# Fitting a nanobody to TorD

A phenylalanine sits on a helix near the start of our target chain, offering a binder an oily ring among polar neighbours. The target is the cytoplasmic chaperone TorD from Pseudomonadota, possibly just one domain of it, and the binder is a nanobody. All structures and binding effects here are computed, not measured.

Target sequence: MSTEITPFEALLQIVDAAGSQSKLAAALGVSSTAAWKWVQSSKRLPAEYVLTAERLYGVSRHDLRPDIYPRDYPPAGKLGRKRRDSHRLCEAAK

Starting nanobody: ELQLVESGGGLVQAGGSLTVSCAASGFTSSDSFLHWSRQAPGKERELVATILGGGILYYADTVKGRFTISRDNAKNTLYLQMNSLKPEDTAMYYCARSLRRGNTQSYWGQGTQVTVSG

Modelled complex:
């Protein structure tokens, strides 16, 4: 049985890639206590570090914070079809 | 083929102890985070503990000092030793696996029920 990884599992991936919570903190320019609180309490990376962590460690912004960077849902047709017309709608006119 | 099979659940009195086990196969455990999670009826699933290699990475505040996660790499088995059990520890306990890198999926087993009475 499987599910998408949680923001916490993604946070653990960047901690592991950095080597430790302290090394992650140093790489992101924050205190070790801040990184510890992310793991122990908030269980997600703060929004402002997401793109930096993606670049440094290769962990997707969509896994770190899906609430801010939603994953691509399968078929745009379920949700986006009515919106998709608009890029070509030509927009036309108003 | 990846498999995770939990066992060792049962009924136990408050204050008692119980160890649940997870037999794992189909992956190299050193490349994976291994987790225990639990879900009580009507509640969201809660992460209980996480280990990577021999390093313990996480315990929930609600279980610190009472639960111990460990692994036996030769048997490819994950353990959760639960002491000083409370009625609020009653839940289905799942073992789960996620990769260190490159995988957007977490995989878990069918669970083993732990019921704490009294």
């Amino acid at each position: 049985m499987s599910t998408e990884i949680t923001p916490f599992e993604a946070l653990l991936q960047i901690v592991d890639a950095a080597g430790s919570q302290s090394k992650l903190a140093a790489a992101l320019g924050v205190s070790s206590t801040a990184a510890w609180k992310w793991v122990q309490s908030s269980k997600r990376l703060p929004a402002e570090y997401v793109l930096t962590a993606e670049r440094l460690y290769g962990v997707s912004r969509h896994d770190l914070r899906p609430d801010i960077y939603p994953r691509d849902y399968p078929p745009a047709g379920k949700l986006g079809r009515k919106r998709r017309d608009s890029h070509r709608l030509c927009e036309a006119a108003k | 083929e990846l498999q995770l099979v939990e066992s060792g659940g049962g009924l136990v009195q408050a204050g008692g102890s119980l160890t649940v086990s997870c037999a794992a196969s189909g992956f190299t455990s050193s490349d994976s985070f291994l987790h225990w999670s639990r879900q009580a009826p009507g509640k969201e699933r809660e992460l209980v503990a996480t280990i990577l290699g021999g390093g313990i990475l996480y315990y929930a505040d609600t279980v610190k000092g009472r639960f111990t996660i460990s692994r036996d790499n030769a048997k490819n088995t994950l353990y959760l030793q639960m002491n000083s059990l409370k009625p609020e520890d009653t839940a289905m306990y799942y073992c789960a696996r996620s990769l260190r890198r490159g995988n957007t999926q977490s995989y878990w087993g069918q669970g083993t029920q732990v019921t704490v009475s009294g």

Numbering is sequential along each chain, with no antibody scheme. That phenylalanine, target F8, initially meets the nanobody's L47 and Y58. Of the binding loops, CDR1 and CDR2 rest against target helices, while CDR3 runs alongside the target's N-terminal strand. Each round mutates the current lead, the best nanobody so far.

## Round 1: S106→I/Y107→H

In CDR3, S106 pairs backbones with target T3 and hydrogen-bonds to target E9, while Y107 leans on target S2. Is S106→I/Y107→H worth making?

Probably, yes. A gain in binding is predicted, and this becomes the current lead. I106 keeps the backbone pairing and trades the E9 bond for packing against target E4, I5 and E9. H107 still meets S2. Broader packing may help, though neither mutation is tested alone.

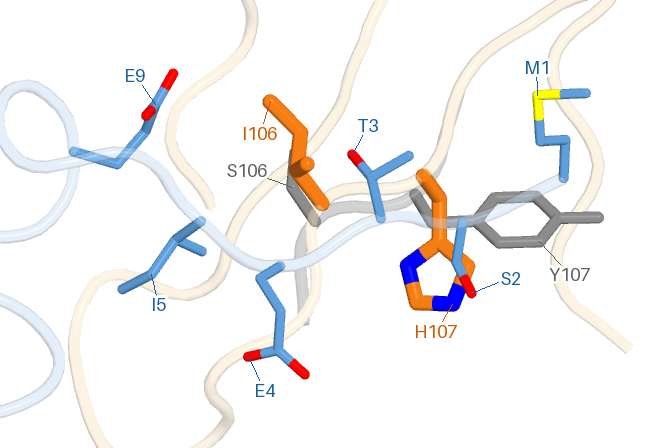
S106→I/Y107→H near target S2, T3, I5 and E9, with old side chains gray, new ones orange and target residues blue. Each close-up shows one of several predicted models, with close polar atoms joined by dashes; the text follows the consensus of the predictions, so the two can differ.

## Round 2: S98→I

S98 in CDR3 only grazes target I5 and E9. What happens to binding with S98→I?

It is predicted to improve, and the mutation stays. I98 rests against target E9 and Q13, probably filling space that serine left open. The nanobody also shifts: its H35 bonds to target E9 and its G53 backbone to target D16, while Q105 and H107 let go of target S2.

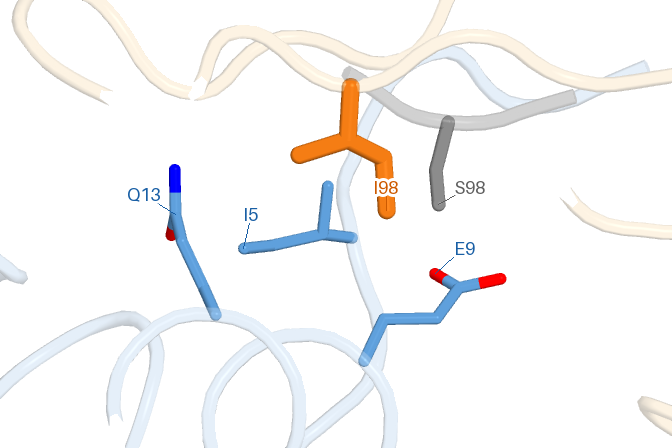
S98→I beside target I5, E9 and Q13.

## Round 3: I56→E/I106→T

I56 in CDR2 touches target S20, and I106 lies against target T3 and I5. Should we expect I56→E/I106→T to boost binding?

Yes, a large boost is predicted, and both mutations carry forward. E56 adds packing against target Q21 and a hydrogen bond to its backbone. T106 keeps the backbone pairing and restores the bond to target E9. Both sites plausibly suit a side chain that can pack and hydrogen-bond at once.

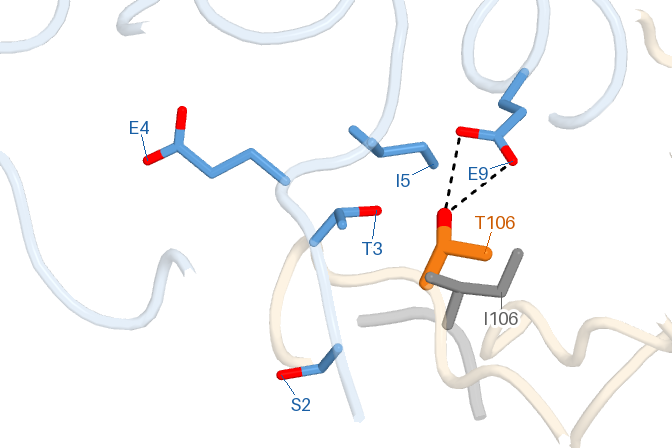
I106→T beside target S2, T3, E4, I5 and E9.

## Round 4: Y58→V/T104→Y/T106→I

Y58 in CDR2 nestles against target F8, V39 and Q40 and bonds to K43. In CDR3, T104 pairs backbones with target I5 and touches D63, while T106 holds target T3 and E9. If our budget covers only improvements, does Y58→V/T104→Y/T106→I qualify?

It doesn't; predicted binding drops sharply. The nanobody shifts, V58 reaches only target V39, and positions 104 and 106 lose their backbone pairing. Losing the ring and that alignment could both contribute.

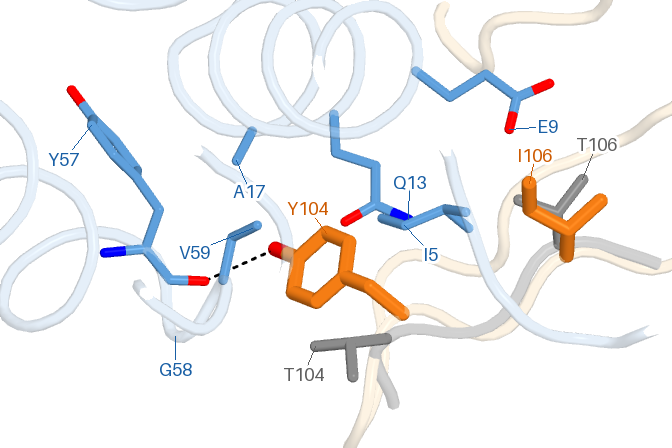
T104→Y/T106→I near target I5, E9, A17 and V59, with the old binder laid onto the new pose.

## Round 5: H35→N/E56→N

H35 in CDR1 bonds to target E9, and E56 engages target S20 and Q21. Is H35→N/E56→N worth a try?

Probably not; binding is predicted to fall, so the current lead stands. N35 scarcely reaches E9, and N56 bonds to the backbone of target G19 instead. Asparagine may be too short for the original jobs.

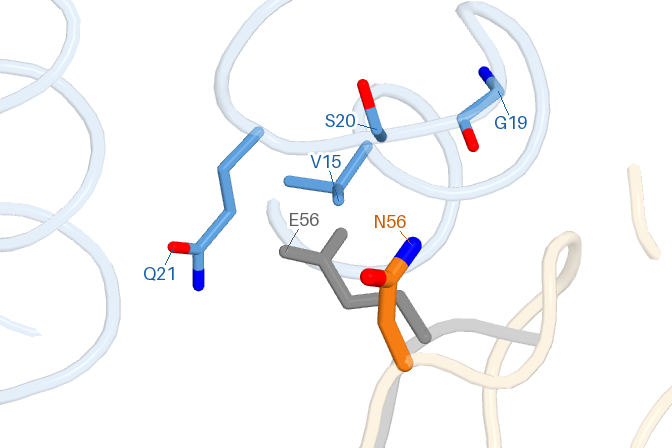
E56→N beside target V15, G19, S20 and Q21.

## Round 6: T104→N

T104 pairs backbones with target I5 and sits against target D63. What happens if we go with T104→N?

Very little: predicted binding is roughly unchanged, and threonine stays. N104 loses the D63 contact but keeps the backbone bond, suggesting that touching D63 is dispensable.

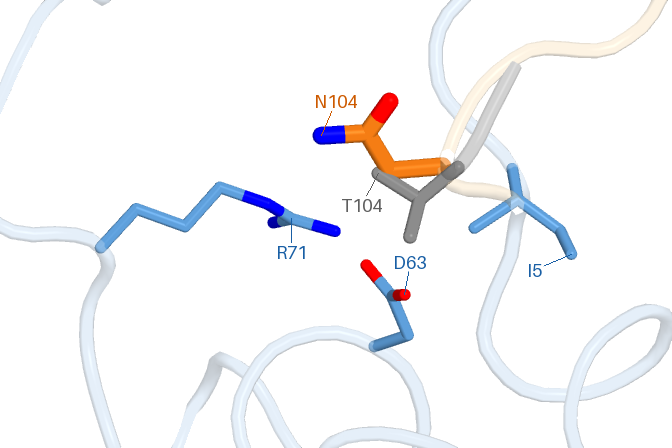
T104→N beside target I5, D63 and R71.

## Round 7: Y59→K

Y59 in CDR2 bonds through its backbone to target Q40. Should we expect a boost from Y59→K?

No, expect essentially no change, and the current lead stays. K59 makes the same bond, which probably explains why such a different side chain is tolerated.

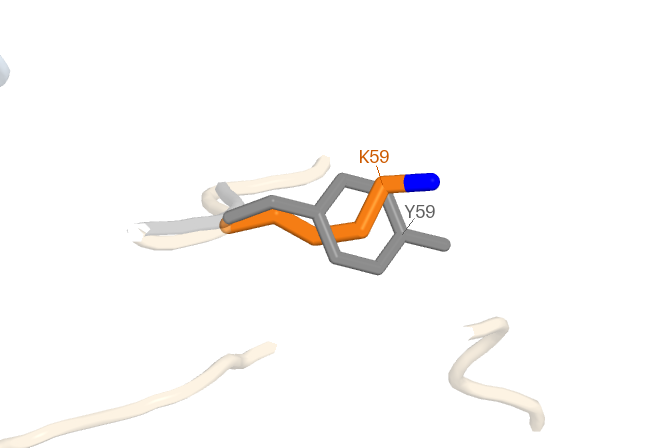
Y59→K, with no target residue close enough to be drawn.

## Round 8: F33→N/L52→N

F33 in CDR1 covers target L12, Q13 and D16, and L52 in CDR2 covers target L12, V15 and D16. Does F33→N/L52→N earn a place in the budget?

It doesn't; predicted binding is far weaker, and the pair is dropped. The modelling cannot place this nanobody reliably, so there are no new contacts to read. Small polar amides are presumably poor cover for the greasy L12 and V15.

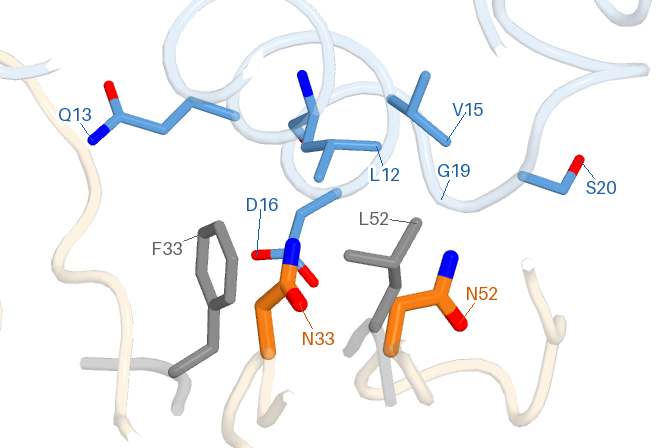
F33→N/L52→N with target L12, Q13, V15 and D16.

## Round 9: Y58→N/Y59→L/T104→I

Y58 contacts target F8, V39, Q40 and K43, Y59 bonds to target Q40, and T104 meets target I5 and D63. Is Y58→N/Y59→L/T104→I worth it?

Probably not; a steep fall in binding is predicted. N58 and L59 merely brush the target, and the nanobody's D61 loses its bond to Q40. I104 keeps its backbone pairing, so the loosened CDR2 patch seems the likelier cause.

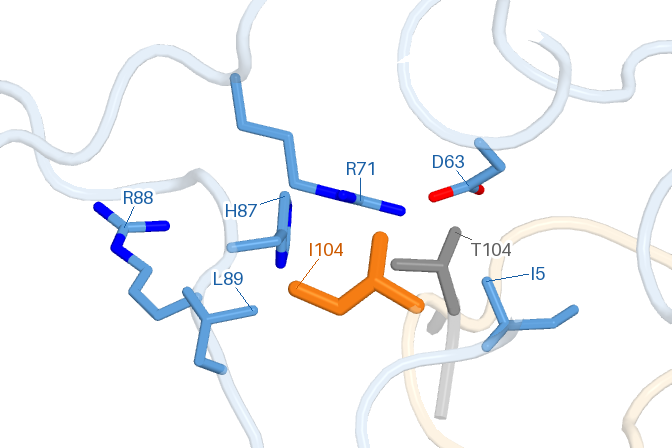
T104→I with target residues including I5, D63 and R71.

## Round 10: Y58→F

Y58 lays its ring against target F8, V39 and Q40 and hydrogen-bonds to target K43. What does Y58→F do to binding?

Nothing much, by prediction, so tyrosine stays. F58 loses the K43 bond but preserves the packing, which suggests that the ring matters more than the hydroxyl.

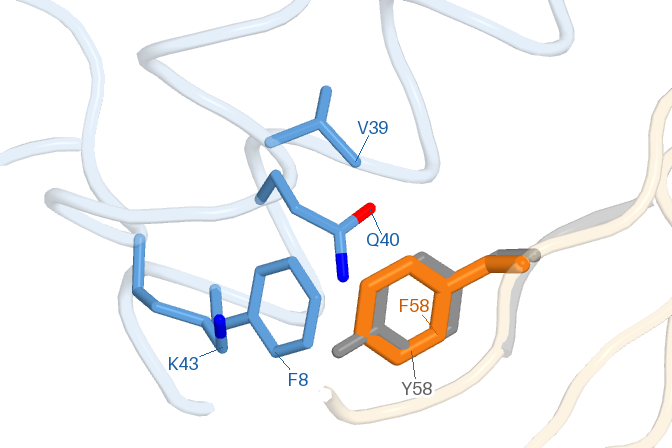
Y58→F beside target F8, V39, Q40 and K43.

## Round 11: G53→K/T104→S

G53 in CDR2 makes a backbone bond to target D16, and T104 meets target I5 and D63. Is G53→K/T104→S likely to strengthen binding?

No, predicted binding is about level, and neither mutation is kept. The backbone bonds survive, and S104 adds a hydrogen bond to D63. That addition may bring little because it replaces bonds to water.

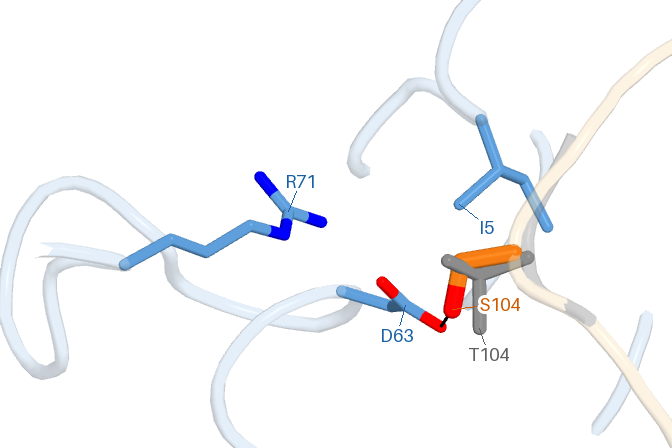
T104→S beside target I5, D63 and R71.

## Round 12: R100→N/T104→Y

R100 in CDR3 forms a salt bridge with target D16, while T104 pairs backbones with target I5. With funds only for gains, does R100→N/T104→Y qualify?

It doesn't; computed binding falls a long way. N100 still touches D16 and bonds to it through the backbone, but the charge pairing is gone. Y104 touches I5 without the backbone bond, and the nanobody's F33 and L99 lose contacts with target Q13. The losses may add up, but none can be singled out.

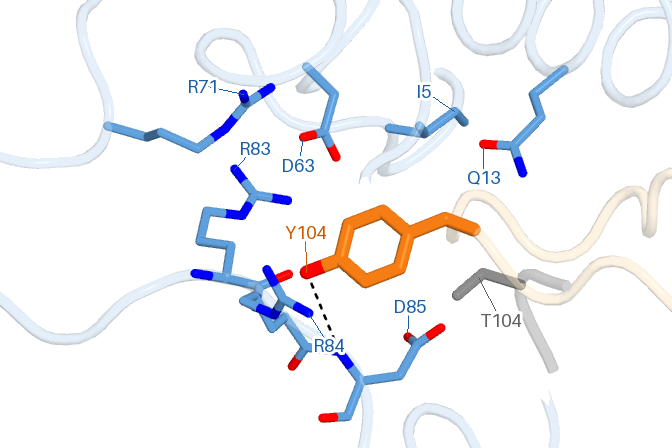
T104→Y with target residues including I5, Q13, D63 and R71.

## Round 13: F33→L/L52→F/T104→Y

F33 and L52 together cover target L12, Q13, V15 and D16, and T104 meets target I5 and D63. Is F33→L/L52→F/T104→Y worth making?

Probably, yes. Binding is predicted to rise, making this the current lead. L33 and F52 keep L12, V15 and D16 covered, while Y104 gives up backbone pairing and lies against target I5, Q13 and V59. Redistributed hydrophobic bulk may fit better. R100 loses its salt bridge here too, so that loss alone hardly explains round 12.

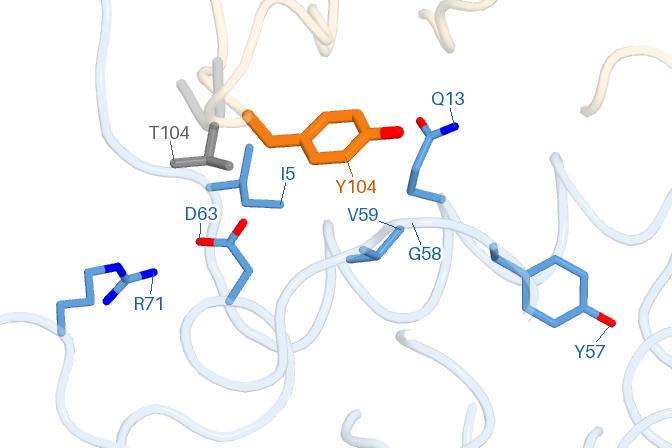
T104→Y with target residues including I5, Q13, V59 and D63.

## Round 14: F52→R/Y104→L

F52 covers target L12, V15 and D16, and Y104 spans target I5, Q13 and V59. What happens with F52→R/Y104→L?

Predicted binding gets much weaker, and the current lead holds. No dependable pose emerges to explain why. One possibility is that arginine's charge sits badly over L12 and V15, despite the acidic D16 nearby.

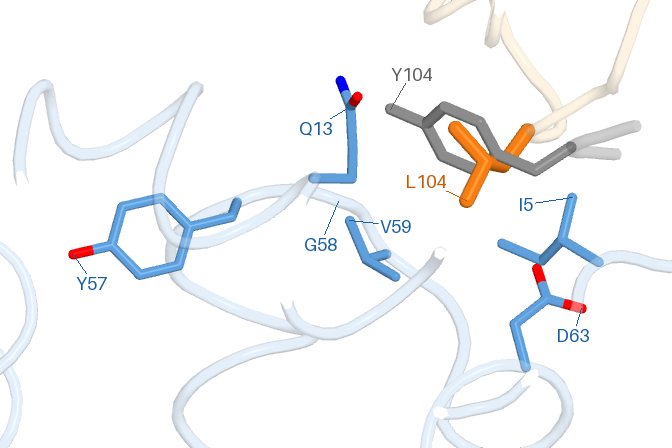
Y104→L with target residues including I5, Q13 and V59.

## Round 15: L33→Q/I98→N

L33 rests on target L12 and D16, and I98 on target E9. Should we expect L33→Q/I98→N to help binding?

No, expect a large decline. Both new amides find hydrogen bonds around target D16, but the nanobody shifts, breaking the bonds from H35 to target E9 and from G53 to D16. The new polar contacts apparently cannot replace the nonpolar fit.

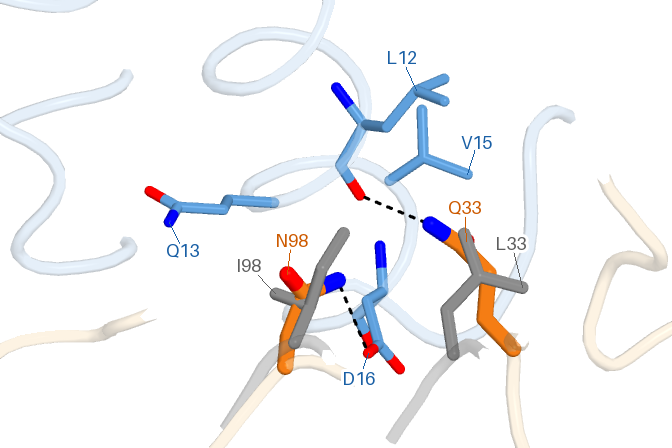
L33→Q/I98→N near target L12, Q13, V15 and D16, with the old binder laid onto the new pose.

## Round 16: E56→L/Y58→W

E56 touches target S20 and bonds to the Q21 backbone, while Y58 contacts target F8, V39, Q40 and K43. Does E56→L/Y58→W make an improvements-only budget?

It doesn't; predicted binding goes down. L56 retains only S20, and W58 keeps the ring packing but bonds to Q40 in place of K43. Leucine's inability to bond to Q21 is a plausible cause, though tryptophan's bulk may also count.

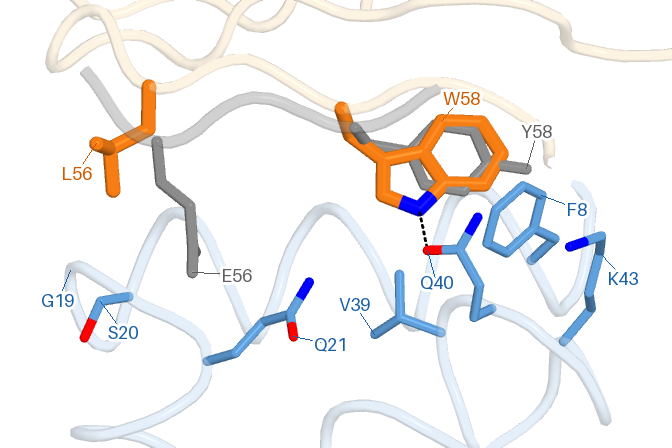
E56→L/Y58→W near target F8, S20, Q21, V39, Q40 and K43.

## What TorD wants from a binder

The best design comes from round 13 and is predicted to bind far better than the start, with a confidently modelled interface. It carries F33→L/L52→F/I56→E/S98→I/T104→Y/S106→T/Y107→H.

Final nanobody: ELQLVESGGGLVQAGGSLTVSCAASGFTSSDSLLHWSRQAPGKERELVATIFGGGELYYADTVKGRFTISRDNAKNTLYLQMNSLKPEDTAMYYCARILRRGNYQTHWGQGTQVTVSG

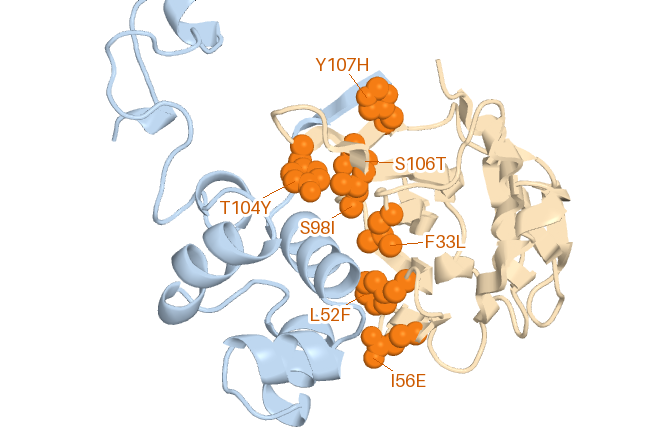
The whole final complex, with the target pale blue, the binder pale orange and side chains that differ from the start as orange spheres.

The predictions favor hydrophobic side chains at nanobody positions 33 and 52, over target L12 and V15, and isoleucine at 98 against target E9. Position 58 does best with a ring against target F8, V39 and Q40, with tyrosine and phenylalanine about equal.

Around that core, they favor polar groups with the right reach: E56 to the backbone of target Q21, and H35 and T106 to target E9. The backbones of T106 and W108 pair with the target's N-terminal strand. Positions 53 and 59 bond through their backbones and tolerate lysine. Position 104 accepts small polar residues, while tyrosine there appears in both gains and losses, so its value may depend on the accompanying mutations.

The predictions argue against combinations that put polar or charged groups over the L12 patch, shrink the ring at 58 to a small side chain, or give up the bond to Q21.